Engineer: The site on this PII-like signaling protein from Methylobacterium mixes nonpolar side chains with charged ones and exposed backbone, so a binder must cover greasy surface without stranding polar groups away from water.

The target sequence is: MPEAHPMIPAEIGMLRIYVRRADRAAPRERRPFWRPRPGRNPLYRELILRAKTAGLMNAVAHPAQYGYSDHGPVREDGVEVSDPQLTVCVELIGRRAQLEQFCRQQGDLLADKIVVYKHLERWCVGPNGITPADVPQQREASRP

The starting minibinder, 63 residues long, is: MSMEEAVEAVAQYLLKKYDKVELFKNDEFTRIIAYVDGEVKETVKFIKDKDGKVLVFELEDFN

Analyst: Every structure and every effect of a change here is inferred from computational prediction, not measured. Each step alters the incumbent, meaning the best binder so far. I will mark the target's residues as such; all others are the binder's.

Engineer: Are L15I, F24N, K50F and L59I together expected to enhance or reduce affinity?

Analyst: They are expected to reduce it greatly, and the variant has no reliable placement on the target. In the incumbent, F24 on the first strand lies against target I12, M57, I93, L120 and R122. A small polar asparagine plausibly suits that largely nonpolar patch poorly, though the other changes may share the blame.

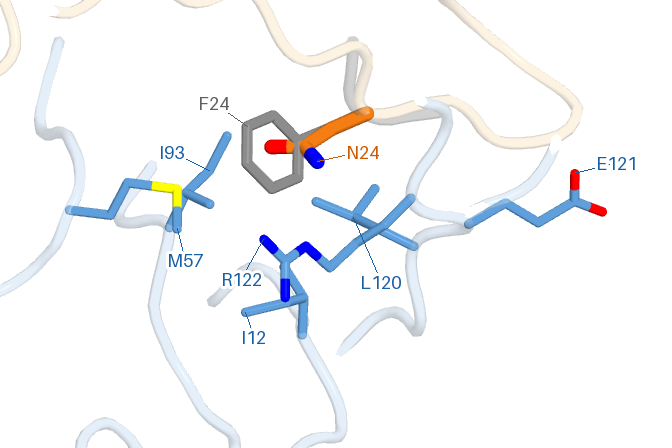
F24N is shown with target I12, M57, I93, L120, E121 and R122, the old side chain gray, the new one orange and the target's residues blue. The close-ups each come from a single predicted structure, whose polar contacts are dashed; only those that persist from model to model count as bonds in the text.

Engineer: Does the variant with L15M and N63D retain less predicted affinity than the incumbent?

Analyst: Yes, it retains less. L15, on the helix, rests on target V125, G126 and P127, and methionine loses the proline contact. At the tail, residue 63 goes from grazing target K52 to grazing target R45. Neither small difference clearly explains the result.

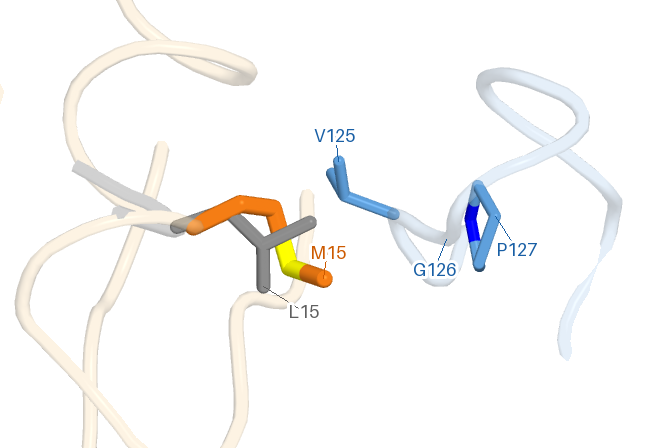
L15M is shown beside target V125, G126 and P127.

Engineer: Summarise the binding consequence of E22S with L23V.

Analyst: Predicted binding is reduced. Both sit on the first strand. Serine gives up the salt bridge from E22 to target R122. Valine keeps the backbone hydrogen bond to target W123 and the contact with target I130, but no longer packs against the tryptophan. Either loss could matter.

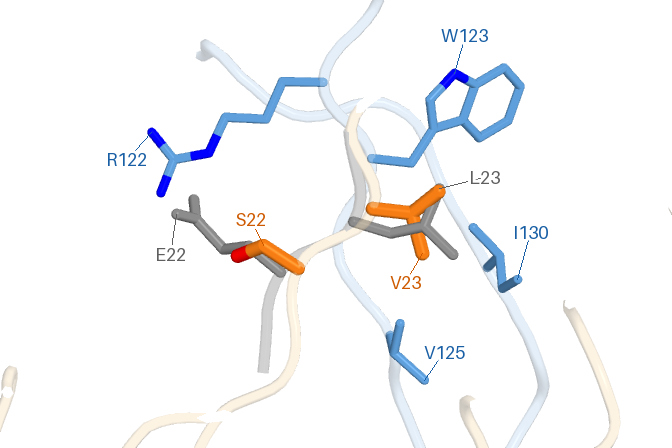
L23V and E22S are shown with target R122, W123, V125 and I130.

Engineer: Is E8D with L15E expected to be affinity-enhancing or affinity-reducing?

Analyst: It is expected to be neither, so the incumbent stays. Glutamate covers target V125, G126 and P127 as leucine does, perhaps through its methylene groups. Residue 8 remains at the fringe, and Q12 loses its hydrogen bond to the backbone of target G126 without evident net cost.

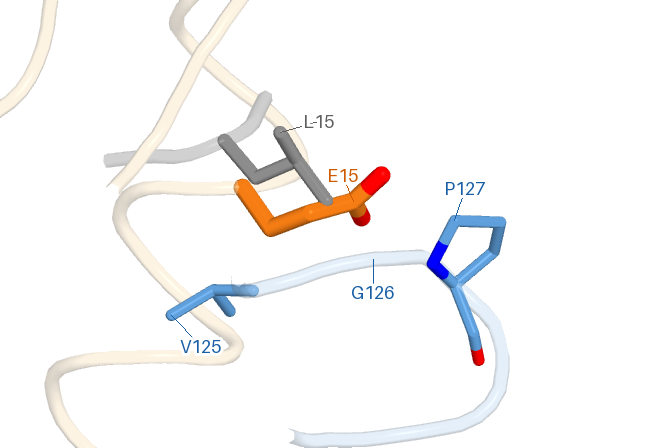
L15E is shown against target V125, G126 and P127.

Engineer: With L23R and F62W, is less affinity predicted than for the incumbent?

Analyst: Yes, far less, and no trustworthy complex emerges. L23 ordinarily meets target W123 and I130, while F62, near the tail, meets target I48. Arginine brings charge to a nonpolar surface and tryptophan needs extra room, so either could be responsible.

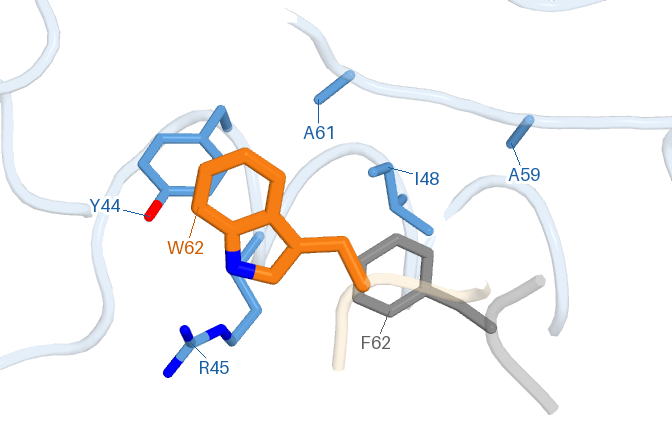
F62W is laid onto the earlier design's pose, with target Y44, R45, I48, A59 and A61.

Engineer: What is the binding consequence of I33V with D61Q?

Analyst: Predicted binding is enhanced, and this becomes the incumbent. On the second strand, valine touches target N58 just as isoleucine does. In the tail, D61 has no lasting partner, whereas Q61 settles against target V60. A longer, neutral side chain may suit that nonpolar neighbour, but the two changes are not separated.

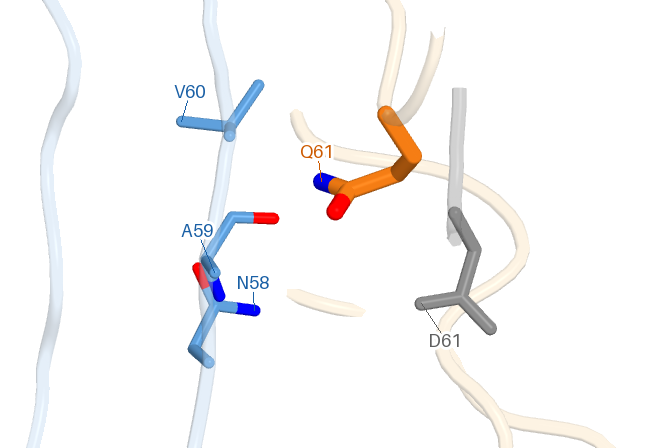
D61Q is shown near target N58, A59 and V60.

Engineer: Should we expect L23W, N26T, K48D and K50F to raise or lower affinity?

Analyst: They are expected to lower it sharply, leaving the binding geometry uncertain. Tryptophan may be too bulky where L23 meets target W123 and I130. Threonine could also disturb the contacts of N26, which touches target L120 and hydrogen-bonds to the backbone of target H119. Neither lysine has a consistent target partner.

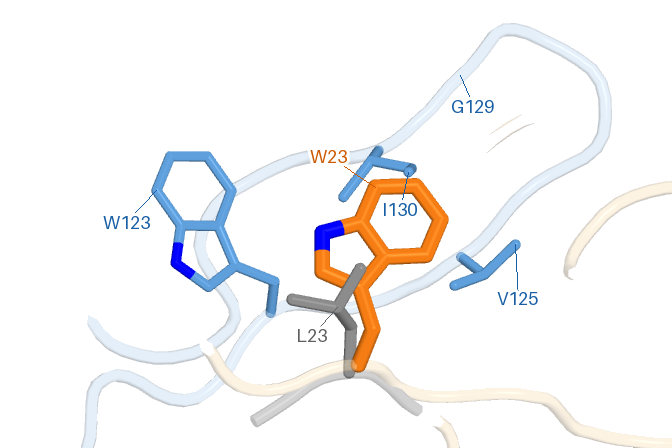
L23W is overlaid on the earlier design's pose, with target W123, V125, G129 and I130.

Engineer: Does the variant with L23N and F24Y keep less modelled affinity than the incumbent?

Analyst: Yes, much less. N23 preserves the backbone bond to target W123 but loses the packing on target W123 and I130, and Y24 no longer reaches target I12. K45 also loses its salt bridge to target E91. E8 and F62 gain contacts, which apparently cannot make up for these losses.

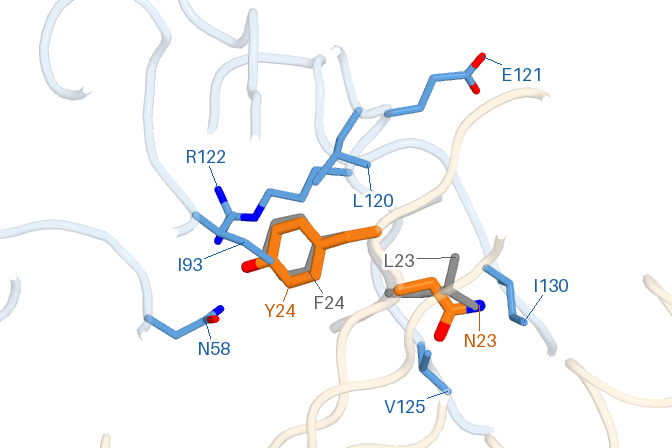
F24Y and L23N are shown with target N58, I93, L120, E121, R122, V125 and I130.

Engineer: Summarise what E42K with K45E does to binding.

Analyst: It enhances predicted binding, and both changes carry forward. On the third strand, K45 pairs with target E91 but sits near the positive target R16. E45 instead pairs with target R75, while sitting near the negative target E91, so charge alone does not settle the matter. Residue 42 stays off the interface. Elsewhere, R31 and T43 gain hydrogen bonds to target N58, which may help, although R31, L59 and Q61 lose some packing.

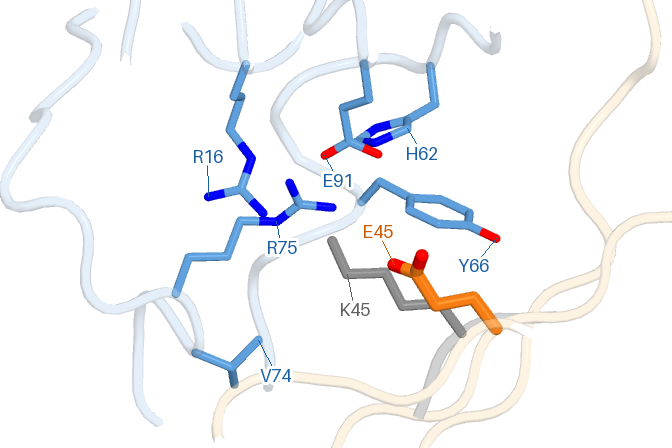
K45E is shown among target R16, H62, Y66, V74, R75 and E91.

Engineer: Is E22R with R31N expected to strengthen or weaken binding?

Analyst: It is expected to weaken it severely, with no dependable docking. Arginine at 22 would face target R122, turning attraction into likely repulsion. R31, on the second strand, forms a salt bridge with target E91, hydrogen-bonds to target N58 and leans on target I93. A short, neutral asparagine probably cannot do all that.

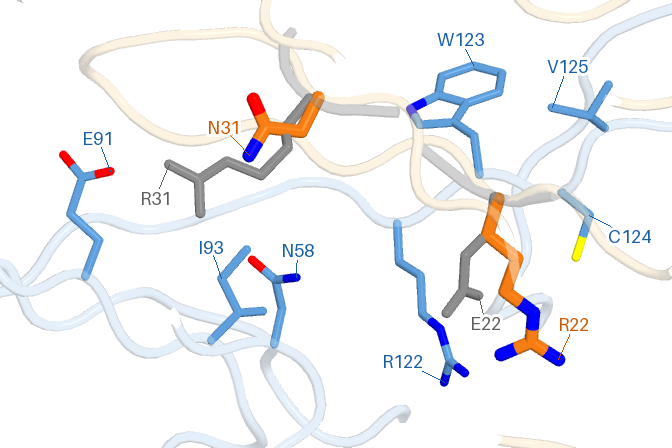
R31N and E22R are laid onto the earlier design's pose, with target N58, E91, I93, R122, W123, C124 and V125.

Engineer: Do R31K and L59Y leave less predicted affinity than the incumbent has?

Analyst: Yes, they leave less. Lysine keeps the bridge to target E91, but loses target N58 and I93 and approaches the like charge of target R16. That suggests arginine offers more than charge. However, residue 59 also moves from target V60 and Y66 to target H62, and F57 loses target Y66, so the cause may be shared.

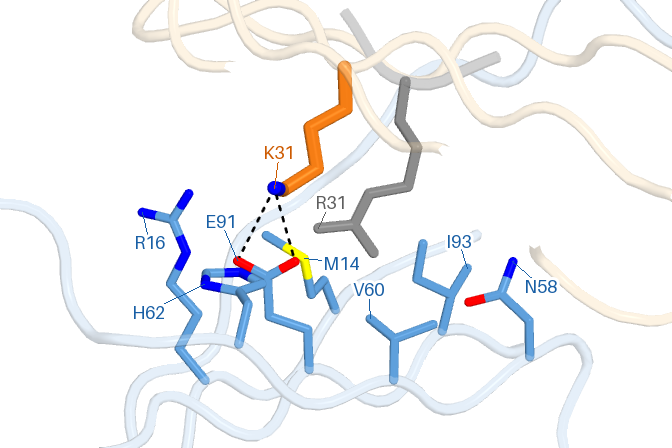
R31K is shown with target M14, R16, N58, V60, H62, E91 and I93.

Engineer: Sum up the binding effect of V21E, R31A, K48R and L59T.

Analyst: Predicted binding is greatly reduced, and the binder's position is unresolved. V21 pairs its backbone with target V125 and packs against it, a setting unlikely to welcome glutamate. Alanine removes the reach and charge of R31, and threonine offers target V60 and Y66 less nonpolar surface. K48 only brushes target V74.

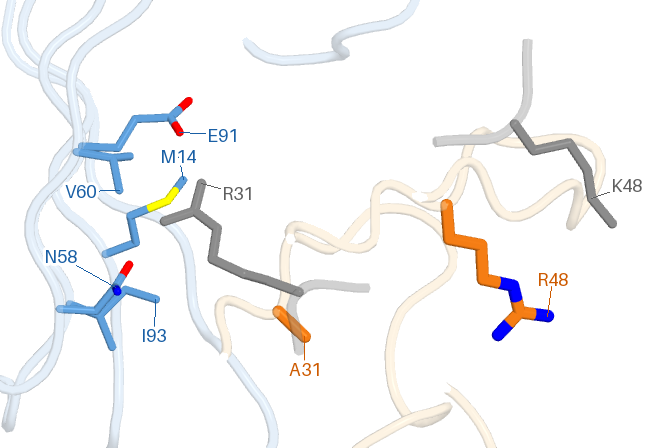
R31A and K48R are overlaid on the earlier design's pose, with target M14, N58, V60, E91 and I93.

Engineer: Is D51Y with F62G expected to enhance or reduce affinity?

Analyst: It is expected to reduce it. F62 packs against target I48 and A61, and its backbone bonds to target K52. Glycine exchanges those for a backbone bond with target A59, seemingly a poor trade. In another loop, Y51 loses the hydrogen bond that D51 makes to target H71, which may also contribute.

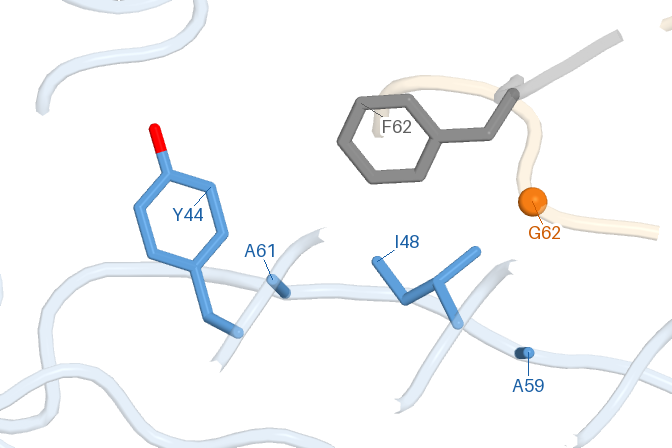
F62G is shown beside target Y44, I48, A59 and A61.

Engineer: Does the variant with L23D and N63F hold less computed affinity than the incumbent?

Analyst: Yes, far less, and it finds no convincing bound arrangement. L23 now lies against target V125 and I130, where aspartate would probably shed water without finding a compensating charge. N63 only skims target K52, making position 23 the likelier cause, though it is not isolated.

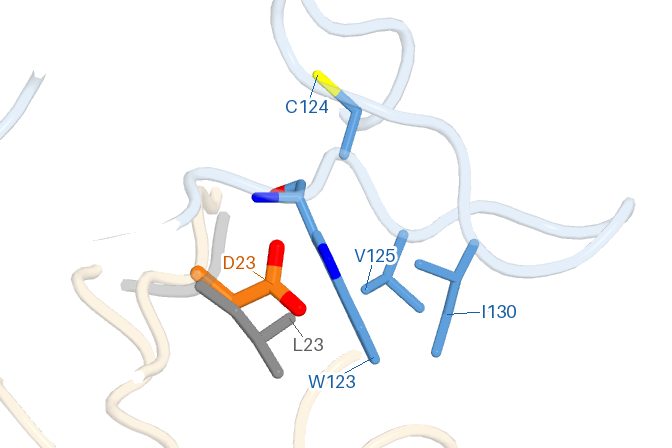
L23D is shown with target W123, C124, V125 and I130.

Engineer: Summarise the consequence for binding of E28Q with F57W.

Analyst: Predicted binding is much reduced. E28, in a loop, forms salt bridges with target R16 and K118, while neutral glutamine merely grazes target E76. On the fourth strand, W57 keeps the contact with target Y66, and elsewhere K25 loses its packing on target E121. The lost charge pairing is the most visible explanation, but the larger ring may matter too.

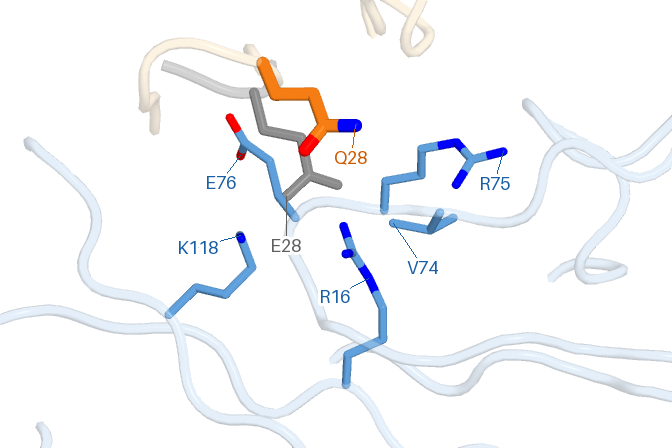
E28Q is shown among target R16, V74, R75, E76 and K118.

Engineer: Are E39V, V40P, V44I and E60D expected to raise or lower affinity?

Analyst: They are expected to raise it, and all four enter the incumbent. E60 scarcely reaches target V60, whereas D60 makes a backbone-to-backbone hydrogen bond with target A61. The third-strand residues 39, 40 and 44 have little or no target contact before or after. Yet Y35 gains a bond to the backbone of target M57, T43 meets target V60, and the backbone of Q61 bonds to target K52. This suggests a better-seated sheet and tail, with no single change to credit.

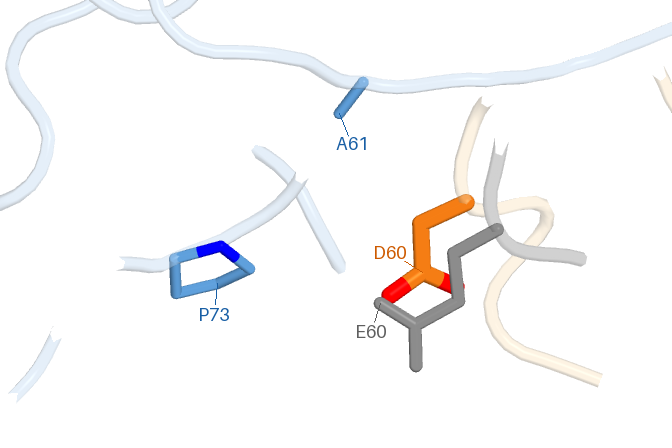
E60D is shown near target A61 and P73.

Engineer: With L23F and F62E, is less affinity predicted than for the incumbent?

Analyst: Yes, far less. F23 keeps its backbone bond and touches target W123 and V125 as well as target I130, so its contacts do not explain the drop. F62, however, nestles among target Y44, R45, I48 and A61, and glutamate hardly engages that patch. The tail's hydrogen bonds to target K52 vanish, as does the one from E45 to target Y66. Losing that ring is a plausible cause, though F23 is not cleared.

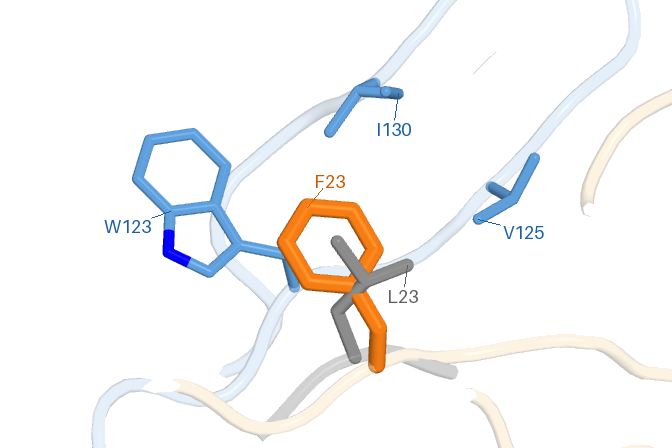
L23F is shown against target W123, V125 and I130.

Engineer: Which design comes out best overall?

Analyst: The one carrying I33V, E39V, V40P, E42K, V44I, K45E, E60D and D61Q. It is predicted to bind far better than the start, with a confidently modelled interface.

Its sequence is: MSMEEAVEAVAQYLLKKYDKVELFKNDEFTRIVAYVDGVPKKTIEFIKDKDGKVLVFELDQFN

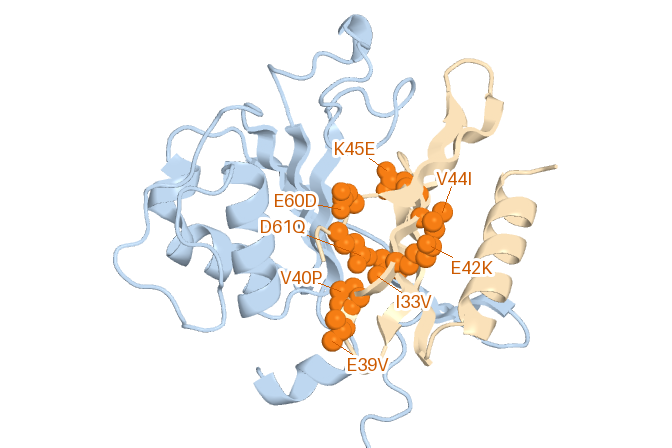
The whole final complex is shown with the target pale blue, the binder pale orange and the side chains that differ from the start as orange spheres.

Engineer: What does this target want from a binder?

Analyst: The predictions favor a strand whose backbone, at V21, L23 and K25, pairs with target V125, W123 and E121. They favor nonpolar side chains along it: valine at 21, leucine at 23 against target I130, and phenylalanine at 24 on the patch around target I93 and L120. Further along, they favor F57 and L59 over target Y66, phenylalanine at 62 against the helix bearing target I48, and a tail that hydrogen-bonds to target A61 and K52.

Around those contacts they favor matched charges, with E22 facing target R122, E28 facing target R16 and K118, and arginine at 31 reaching both target E91 and N58. Position 15 can tolerate glutamate, and position 45 carries one in the best design, where it hydrogen-bonds to target Y66.

Because the changes always come in groups, each single-position preference is an inference. With that limit, the predictions favor avoiding polar or differently sized replacements at 23, replacing the phenylalanines at 24 or 62, and neutralising or reversing the charges at 22, 28 and 31.